The target was an integrase from Erwiniaceae, possibly a single domain of the full protein, and the binder was a 64-residue minibinder.

Target sequence: MKAAAILEVSETKAIIEELEQQGNDLVADVCRVMAVCLLRVSDAINLRYSDFERGTLKIVEQKTGKKKEIENLPASILAMVANRRAAYPKDTFIFAGKGNRCKKDTPVSRVYVSTSIKKAATKLGIDGTISAHSFRKYGATQVLDKTRDLAQVSDLLNHTNFQSTKAYLKLSAKSAGIAVSHIEI

Starting design: MTEEQQAEIDRLARIGETIKSPKLRQAFNVLIDEVEEGFDQGQPEVYARLAPKFRAILEADARQ

Predicted complex (target, then binder):
Amino acid sequence: MKAAAILEVSETKAIIEELEQQGNDLVADVCRVMAVCLLRVSDAINLRYSDFERGTLKIVEQKTGKKKEIENLPASILAMVANRRAAYPKDTFIFAGKGNRCKKDTPVSRVYVSTSIKKAATKLGIDGTISAHSFRKYGATQVLDKTRDLAQVSDLLNHTNFQSTKAYLKLSAKSAGIAVSHIEI
Amino acid sequence: MTEEQQAEIDRLARIGETIKSPKLRQAFNVLIDEVEEGFDQGQPEVYARLAPKFRAILEADARQ
């Protein structure tokens, strides 16, 4: 029995591109935000425009009650938020559903997000148990890869201990070996 | 997580869609996230621990 696979960069990009090709820009952008901001699905779908100010995301995570603040967000994320705000100036939720049967200013459903992702992954032949949280895990691995700072990643995920983060990201002795390889003597 | 655990997350998500109260539906979604993360952390017992909370939300929604 194995945990869900960590998405590769190419797989992550392909799923997002497939969602866009299907006209599902809403879910594609939810995926981007979960990856960049390391958000759980329940927090991502409930994001409000007021949560993004001056290039910074500020929220209180619903599971933990802990603050999450992410500065210096990519210009593409900020542009996406600004474009949606301009297109739907009366909405408070960034990811409000826009189908004919959707209630006004109501977040996209968790089920719609997860089924859209799975459908795209299946069409692309991407193997394994792919879920909405695969993007949060992907984002965390990218941060760890760049910073080599497990404590920072654990804090961004709002985990209470490093063992939870190590298990979540399927970390191994290889990661430790890479860290020591950078020591100059 | 396993395919079996993923199927259980999917089942919970569909149950959550039946919840009428937006606040209770959101609380239910937060619990689903907690179970999913617990499965990913190799802590499958989290589901059994949270089961009473799932039931309480469904009961509360039914009473309104």

All structures and binding effects here are model predictions, and experiments might show something different.

The starting design lay against the target mainly through its second helix. There, the binder's Asp33, Glu36, Glu37 and Asp40 faced a basic surface made of the target's Arg40, Lys63, Arg110, Arg136 and Lys137. The binder's Gln26 and Gln41 flanked this stretch, meeting the target's Gln62 and His159 respectively. From the first helix, Asp10 paired with the target's Lys118 and Glu17 rested on its Val111. Each step below applied swaps to the best design so far, called the parent.

## Step 1: Thr2 and Asp10

The variant with Thr2 to Ile and Asp10 to Ser was predicted to be a weaker binder than the parent. Thr2 had only grazed the target's Met1 and Lys2, and Ile made no lasting contact. Short, neutral Ser10 gave up the salt bridge to the target's Lys118, which seemed the likelier cost. The binder's Asp40 and Gln41 also lost some packing.

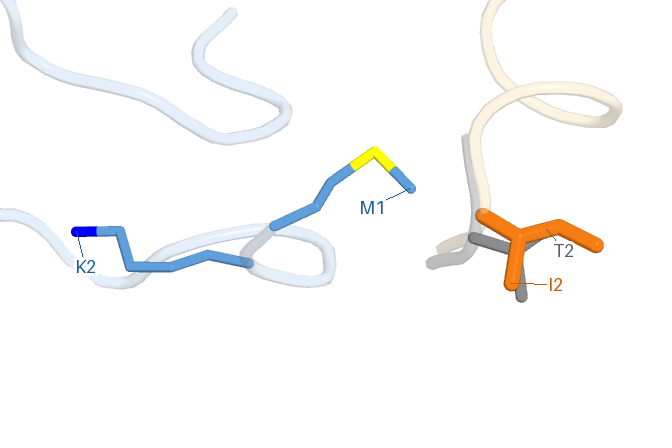
Thr2 to Ile beside the target's Met1 and Lys2, with the old side chain gray, the new one orange and target residues blue. These views use one predicted model apiece and draw its polar contacts as dashes; the text goes by what most predictions agree on, which may be fewer bonds.

## Step 2: Asp10 and Glu37

Given Asp10 to Tyr and Glu37 to Lys, the binder was expected to bind far worse. No reliable binding pose emerged. Glu37 had formed salt bridges with the target's Arg40, Lys63 and Arg136, so Lys plausibly turned attraction into repulsion. Tyr10 also removed the charge that had paired with the target's Lys118.

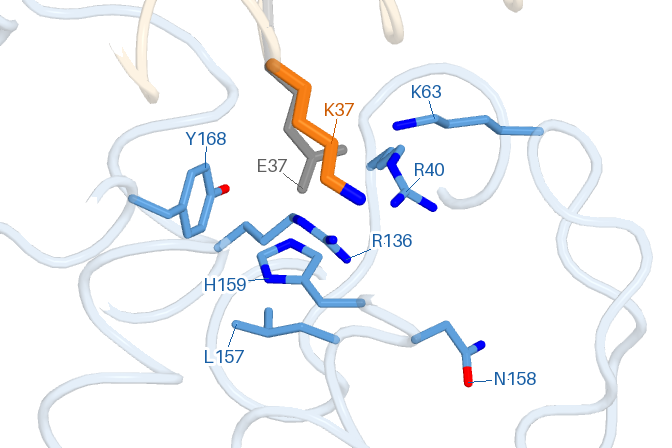
Glu37 to Lys, laid onto the parent's pose, near the target's Arg40, Lys63 and Arg136.

## Step 3: Glu17 and Glu34

Introducing Glu17 to Met and Glu34 to His weakened predicted binding sharply. Met17 kept the packing on the target's Val111 and added Ser109. His34 stayed against the target's Lys63 and gained a hydrogen bond to its backbone. These contacts did not explain the drop, though both swaps removed negative charge near a basic surface.

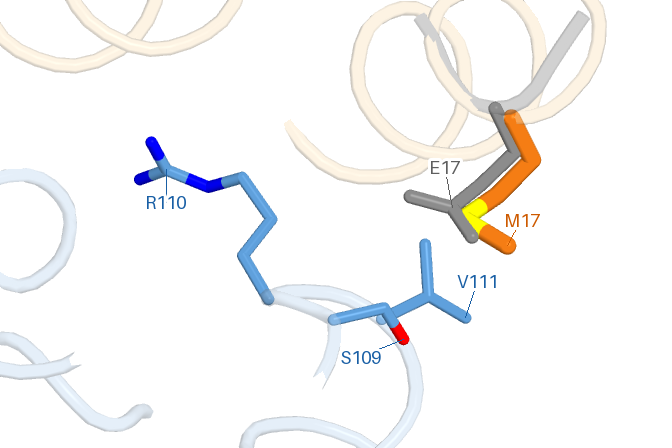
Glu17 to Met beside the target's Ser109, Arg110 and Val111.

## Step 4: Glu37 and Gln41

Modelled binding with Glu37 to Asp and Gln41 to Phe worsened. Asp37 kept the salt bridges to the target's Arg40 and Lys63 but no longer reached Arg136, His159 or Tyr168. Phe41 packed on the target's His159, Ser164 and Tyr168, but its ring could not replace Gln's hydrogen bond to His159. The binder's Asp33 also lost its bond to the backbone of the target's Ser42. Neither swap could be blamed alone.

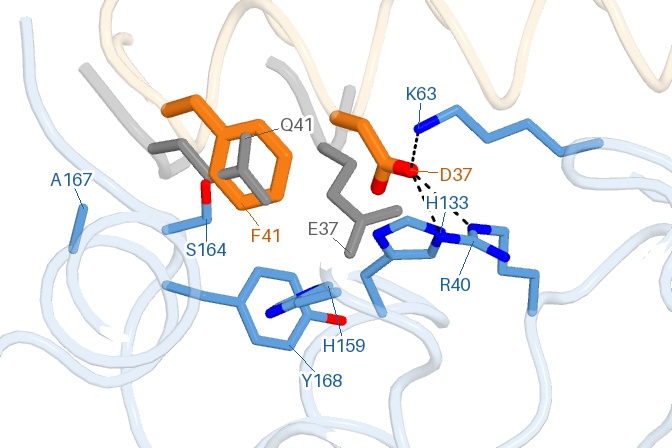
Glu37 to Asp and Gln41 to Phe, with the target's Arg40, Lys63, His159 and Tyr168.

## Step 5: Glu36 and Asp40

The variant carrying Glu36 to Thr and Asp40 to Gln underperformed the parent in predicted binding. Thr36 still touched the target's His133 but lost the salt bridge to Arg110 and the hydrogen bond to Ser131. Gln40 packed on the target's His133, Lys137 and Tyr168 without Asp's salt bridge to Lys137. Packing apparently did not make up for the missing charges.

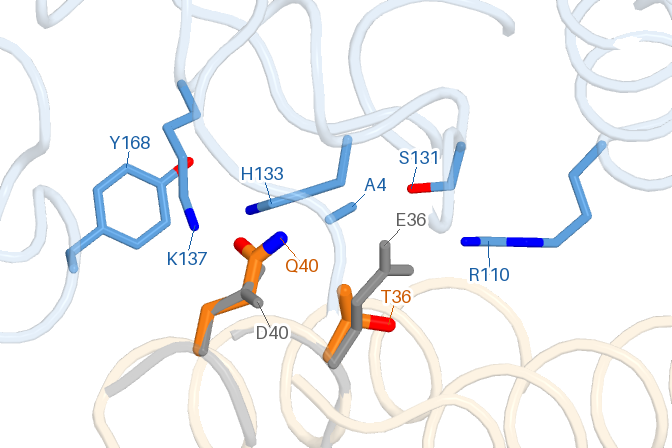
Glu36 to Thr and Asp40 to Gln, near the target's Arg110, Ser131, His133 and Lys137.

## Step 6: Gln6 and Asp33

Gln6 to Leu with Asp33 to Glu gave a much weaker binder by prediction. Leu6 packed on the target's Lys118 and Thr129, where Gln had made little contact. Glu33 kept its links to the target's Ser42 and Arg110 and gained a bond to the Val41 backbone, but lost His133. The binder's Asn29 and Ile32 also came off the target's Arg110, suggesting that the longer acid disturbed a close fit.

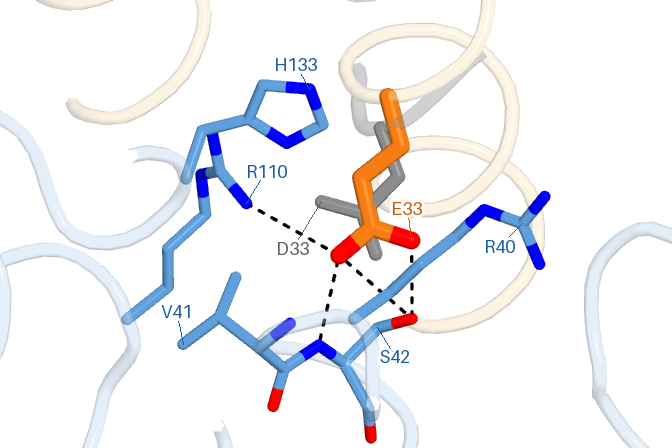
Asp33 to Glu among the target's Arg40, Val41, Ser42, Arg110 and His133.

## Step 7: Asp33 and Asp40

With Asp33 to Asn and Asp40 to Ser, the binder was predicted to bind far worse. It could not be placed on the target with confidence. Asn is nearly the shape of Asp but has no charge, and together the swaps removed the acids that had paired with the target's Arg110 and Lys137. Shape alone did not appear to be enough.

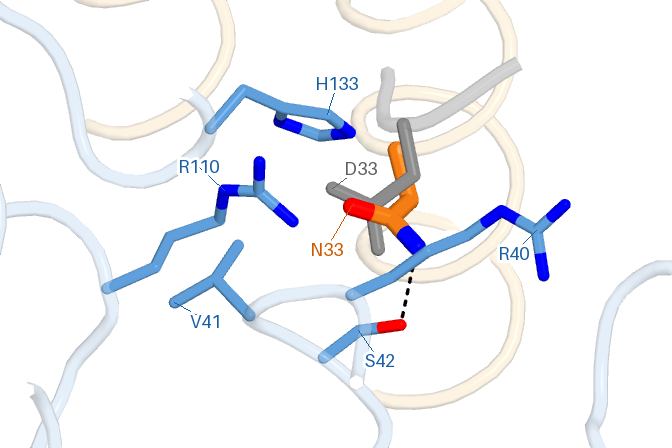
Asp33 to Asn, with the target's Arg40, Ser42, Arg110 and His133.

## Step 8: Glu36 and Glu37

When Glu36 to Asp and Glu37 to Asp were introduced, computed binding weakened. Both shorter acids hydrogen-bonded to the target's His133. Asp37 again held the target's Arg40 and Lys63 without Arg136, while Asp36 lost Arg110 and Ser131. Position 36 seemed to need Glu's reach as well as its charge.

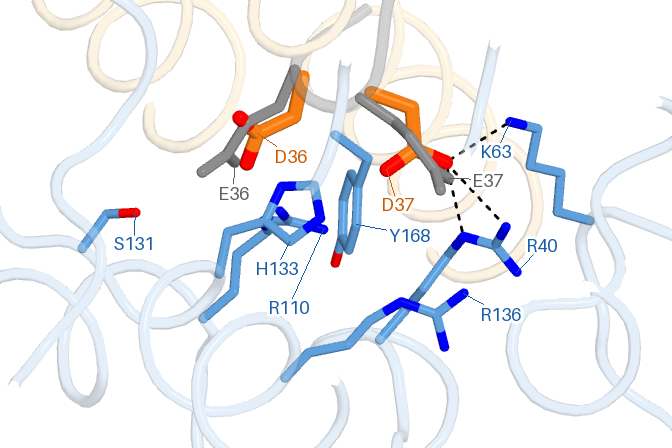
Glu36 to Asp and Glu37 to Asp, near the target's Arg40, Lys63, Arg110 and His133.

## Step 9: Glu3 and Asp40

Predicted binding with Glu3 to Leu and Asp40 to Asn declined. Position 3 stayed at the fringe of the interface. Asn40 hydrogen-bonded to the target's His133 and Lys137 and still packed on Tyr168, but the salt bridge to Lys137 was gone. As with Gln in step 5, a neutral amide seemed a poor substitute for the acid.

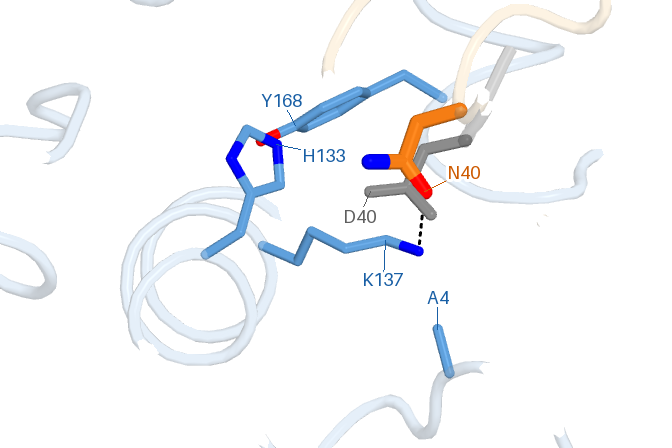
Asp40 to Asn beside the target's His133, Lys137 and Tyr168.

## Step 10: Ala13 and Gln26

The variant with Ala13 to Ile and Gln26 to Asn outperformed the parent in modelled binding. Ala13 had scarcely reached the target's Arg110 and Val111, whereas the larger, nonpolar Ile packed on both. Asn26 gave up packing on the target's Gln62 but kept a hydrogen bond to it and added one to Asn46. Either swap could have helped, and both were carried forward into the new parent.

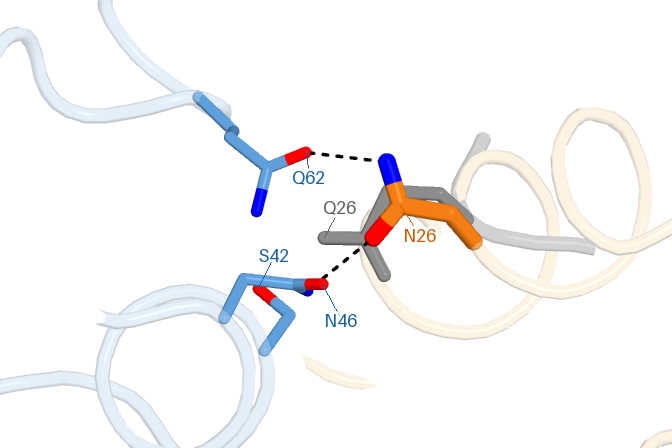
Gln26 to Asn, with the target's Ser42, Asn46 and Gln62.

## Step 11: Val30 and Glu34

Built from this new parent, the variant with Val30 to Ile and Glu34 to Lys was the weaker binder by prediction. Ile30 kept Val's packing on the target's Gln62 but lost Lys63. Lys34 still lay against the target's Lys63, probably an unfavorable meeting of like charges. Further along, the binder's Asp40 lost its packing on the target's Lys137.

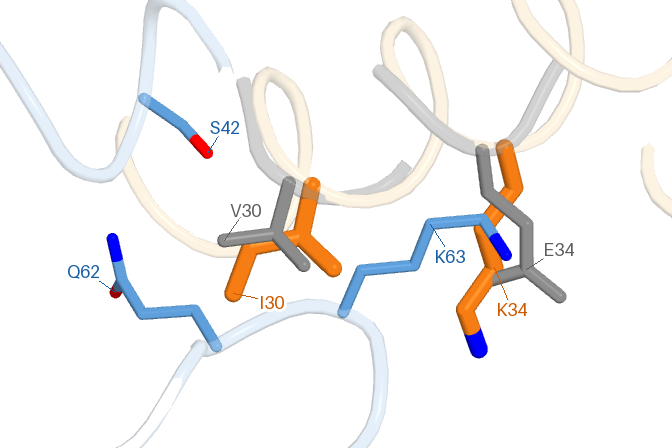
Val30 to Ile and Glu34 to Lys, near the target's Gln62 and Lys63.

## Step 12: Gln6 and Glu36

Given Gln6 to Trp and Glu36 to Val, the binder was expected to bind much less well. Trp6 extended Gln's contact with the target's Thr129 to Ala4 and Ser131. Val36 kept only the packing on the target's His133, losing Arg110 and Ser131 as Thr and Asp had. That loss probably contributed, and the bulky Trp may have added to it.

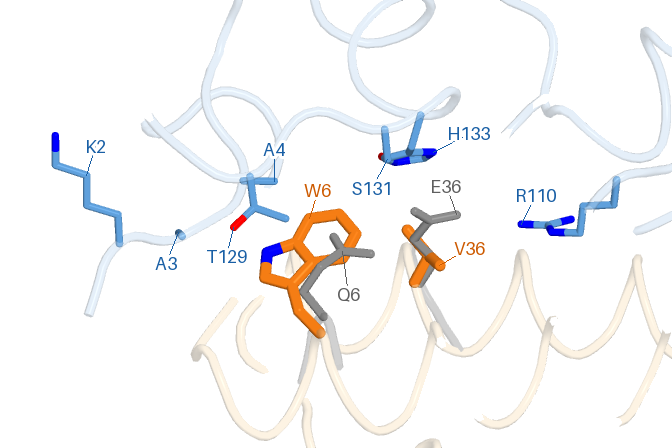
Gln6 to Trp and Glu36 to Val, with the target's Ala4, Arg110, Thr129, Ser131 and His133.

## Step 13: Val30 and Asp33

Introducing Val30 to His and Asp33 to His greatly weakened predicted binding. The variant had no dependable pose. Val30 had sat against the target's Gln62 and Lys63, while Asp33 had bonded to Ser42 and Arg110. The larger rings may have crowded these sites, and His lacked the negative charge to pair with Arg110.

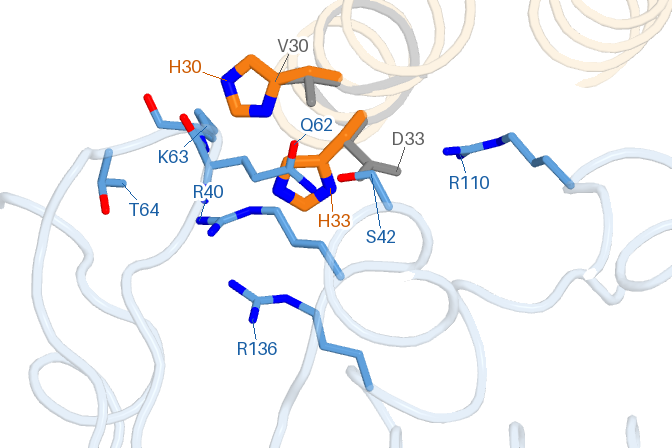
Val30 to His and Asp33 to His, laid onto the parent's pose, near the target's Ser42, Gln62, Lys63 and Arg110.

## Step 14: Ile13 and Glu34

Computed binding with Ile13 to Met and Glu34 to Asp worsened. Locally, both gained: Met13 added the target's Ser114 to its packing, and Asp34 formed a salt bridge with Lys63. Elsewhere, the binder's Asn29 lost a backbone hydrogen bond with the target's Arg110, Glu37 lost its salt bridge to Arg136, and Asp40 came off Tyr168. Those losses may have outweighed the gains.

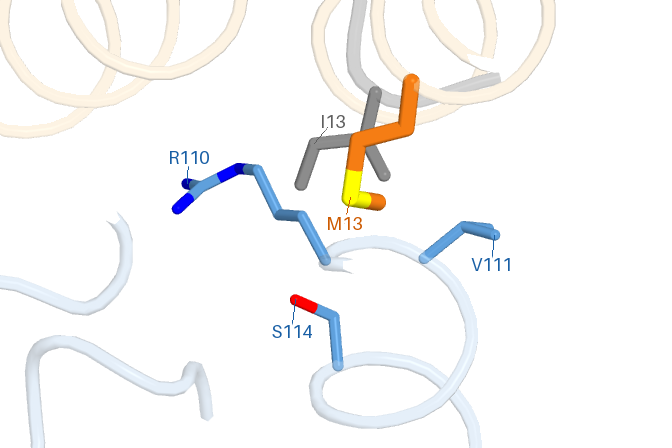
Ile13 to Met beside the target's Arg110, Val111 and Ser114.

## Step 15: Glu3 and Asp33

The variant with Glu3 to Tyr and Asp33 to Leu fell far short of the parent in predicted binding. Tyr3 made no stable contact, where Glu had touched the target's Met1. The binder adopted a different pose, with Leu33 on the target's Leu144, Leu150, Val153 and Ser154. A nonpolar side chain apparently could not serve the polar site around the target's Ser42 and Arg110.

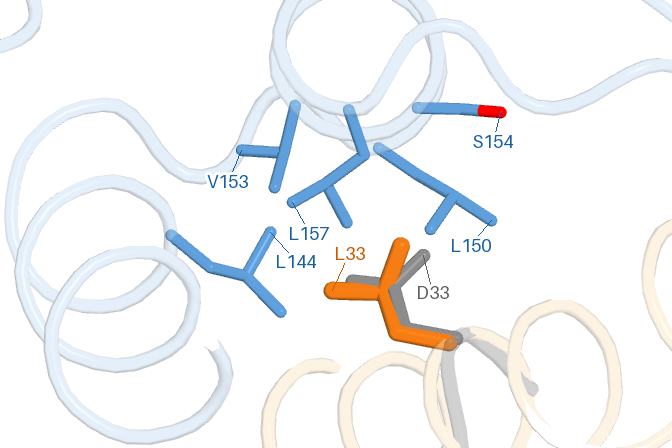
Asp33 to Leu, with the parent laid onto the new pose, near the target's Leu144, Leu150, Val153 and Ser154.

## Step 16: Glu17 and Glu37

Glu17 to Ser with Glu37 to Asp produced a stronger predicted binder than the parent, and both swaps were carried forward. Ser17 kept the contact with the target's Val111, using a smaller, uncharged side chain. Asp37 packed on the target's Arg40 and Lys63 and retained those salt bridges, while giving up Arg136, His159 and Tyr168. The contacts did not clearly explain the gain. Asp37 had also appeared in steps 4 and 8, so those declines may have come from its partner swaps or the earlier parent.

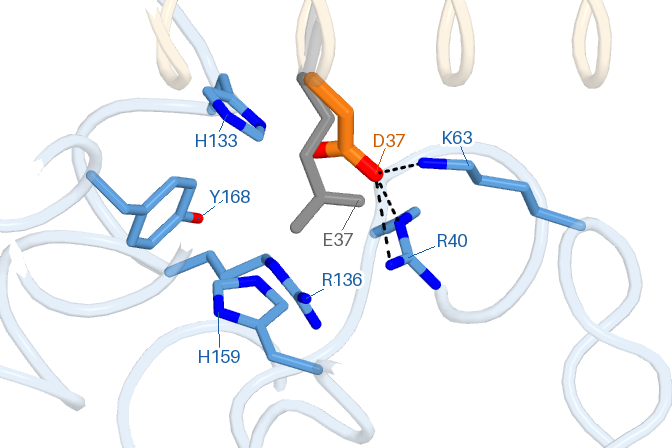
Glu37 to Asp among the target's Arg40, Lys63, Arg136, His159 and Tyr168.

## Step 17: Glu3 and Asp33

With Glu3 to Asp and Asp33 to Phe, the binder was predicted to bind far worse than the new parent. No convincing pose was found. The first swap was conservative and lay at the edge, by the target's Thr129. Phe33 was the likelier cause, since it replaced the acid bonded to the target's Ser42 and Arg110 with a large nonpolar ring.

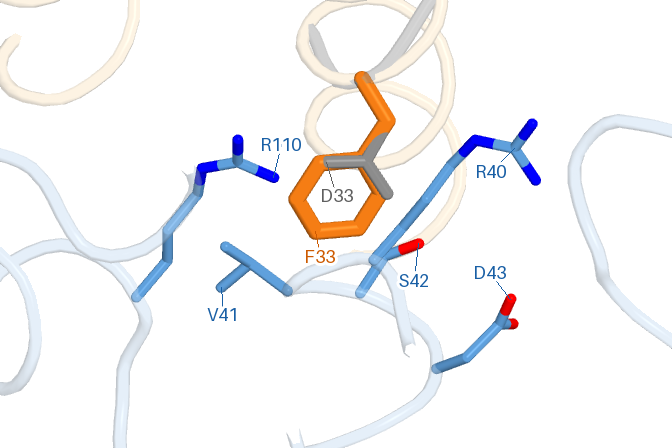
Asp33 to Phe, laid onto the parent's pose, near the target's Arg40, Ser42 and Arg110.

## Step 18: Asp10 and Ile13

When Asp10 to Tyr and Ile13 to Asn were introduced, modelled binding weakened. Tyr10 packed on the target's Ser114 and Lys118 but gave up the salt bridge. Polar Asn13 gained a hydrogen bond to the target's Arg110 and lost Ile's packing on Ser114, while the binder's Ser17 came off Val111. Because a pose survived with Tyr10 here, Lys37 looked the more likely source of the large drop in step 2.

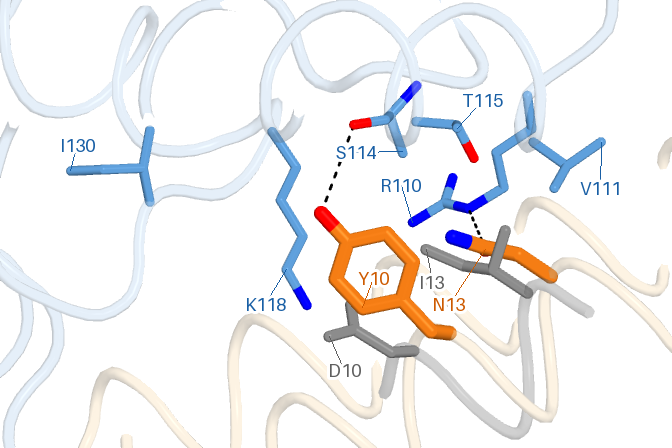
Asp10 to Tyr and Ile13 to Asn, with the target's Arg110, Val111, Ser114 and Lys118.

## The final design

The best design was the one from step 16, carrying Ala13 to Ile, Glu17 to Ser, Gln26 to Asn and Glu37 to Asp. It was predicted to bind far better than the start, with a confidently modelled interface.

Final sequence: MTEEQQAEIDRLIRIGSTIKSPKLRNAFNVLIDEVEDGFDQGQPEVYARLAPKFRAILEADARQ

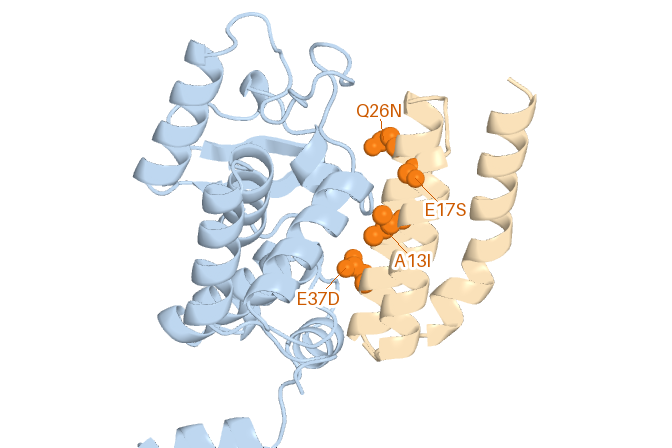
The final complex, with the target pale blue, the binder pale orange and the side chains that differ from the start as orange spheres.

## What this target wanted

Swaps always came in pairs, so preferences at single positions remained inferences. Above all, the predictions favored an acidic face on the binder's second helix. Asp33 appeared central, bonding to the target's Ser42 and Arg110: every variant that replaced it, even with Glu or Asn, fared far worse. The predictions also favored Glu36 for its reach to the target's Arg110, an acid at position 37 for Arg40 and Lys63, and Asp40 for Lys137. On the first helix, they favored Asp10 opposite the target's Lys118.

Around these charges, the preferred design placed Ile13 on the target's Arg110, Val111 and Ser114, a small Ser17 on Val111, and Asn26 between Asn46 and Gln62. It retained the binder's Val30, Glu34 and Gln41, none of which was replaced in an improved variant.

The predictions disfavored neutralizing the salt-bridging acids, putting Lys opposite the target's Lys63, and adding nonpolar bulk near the binder's N-terminus. Extra contacts at a swapped residue were a poor guide, and often came with losses elsewhere along the interface.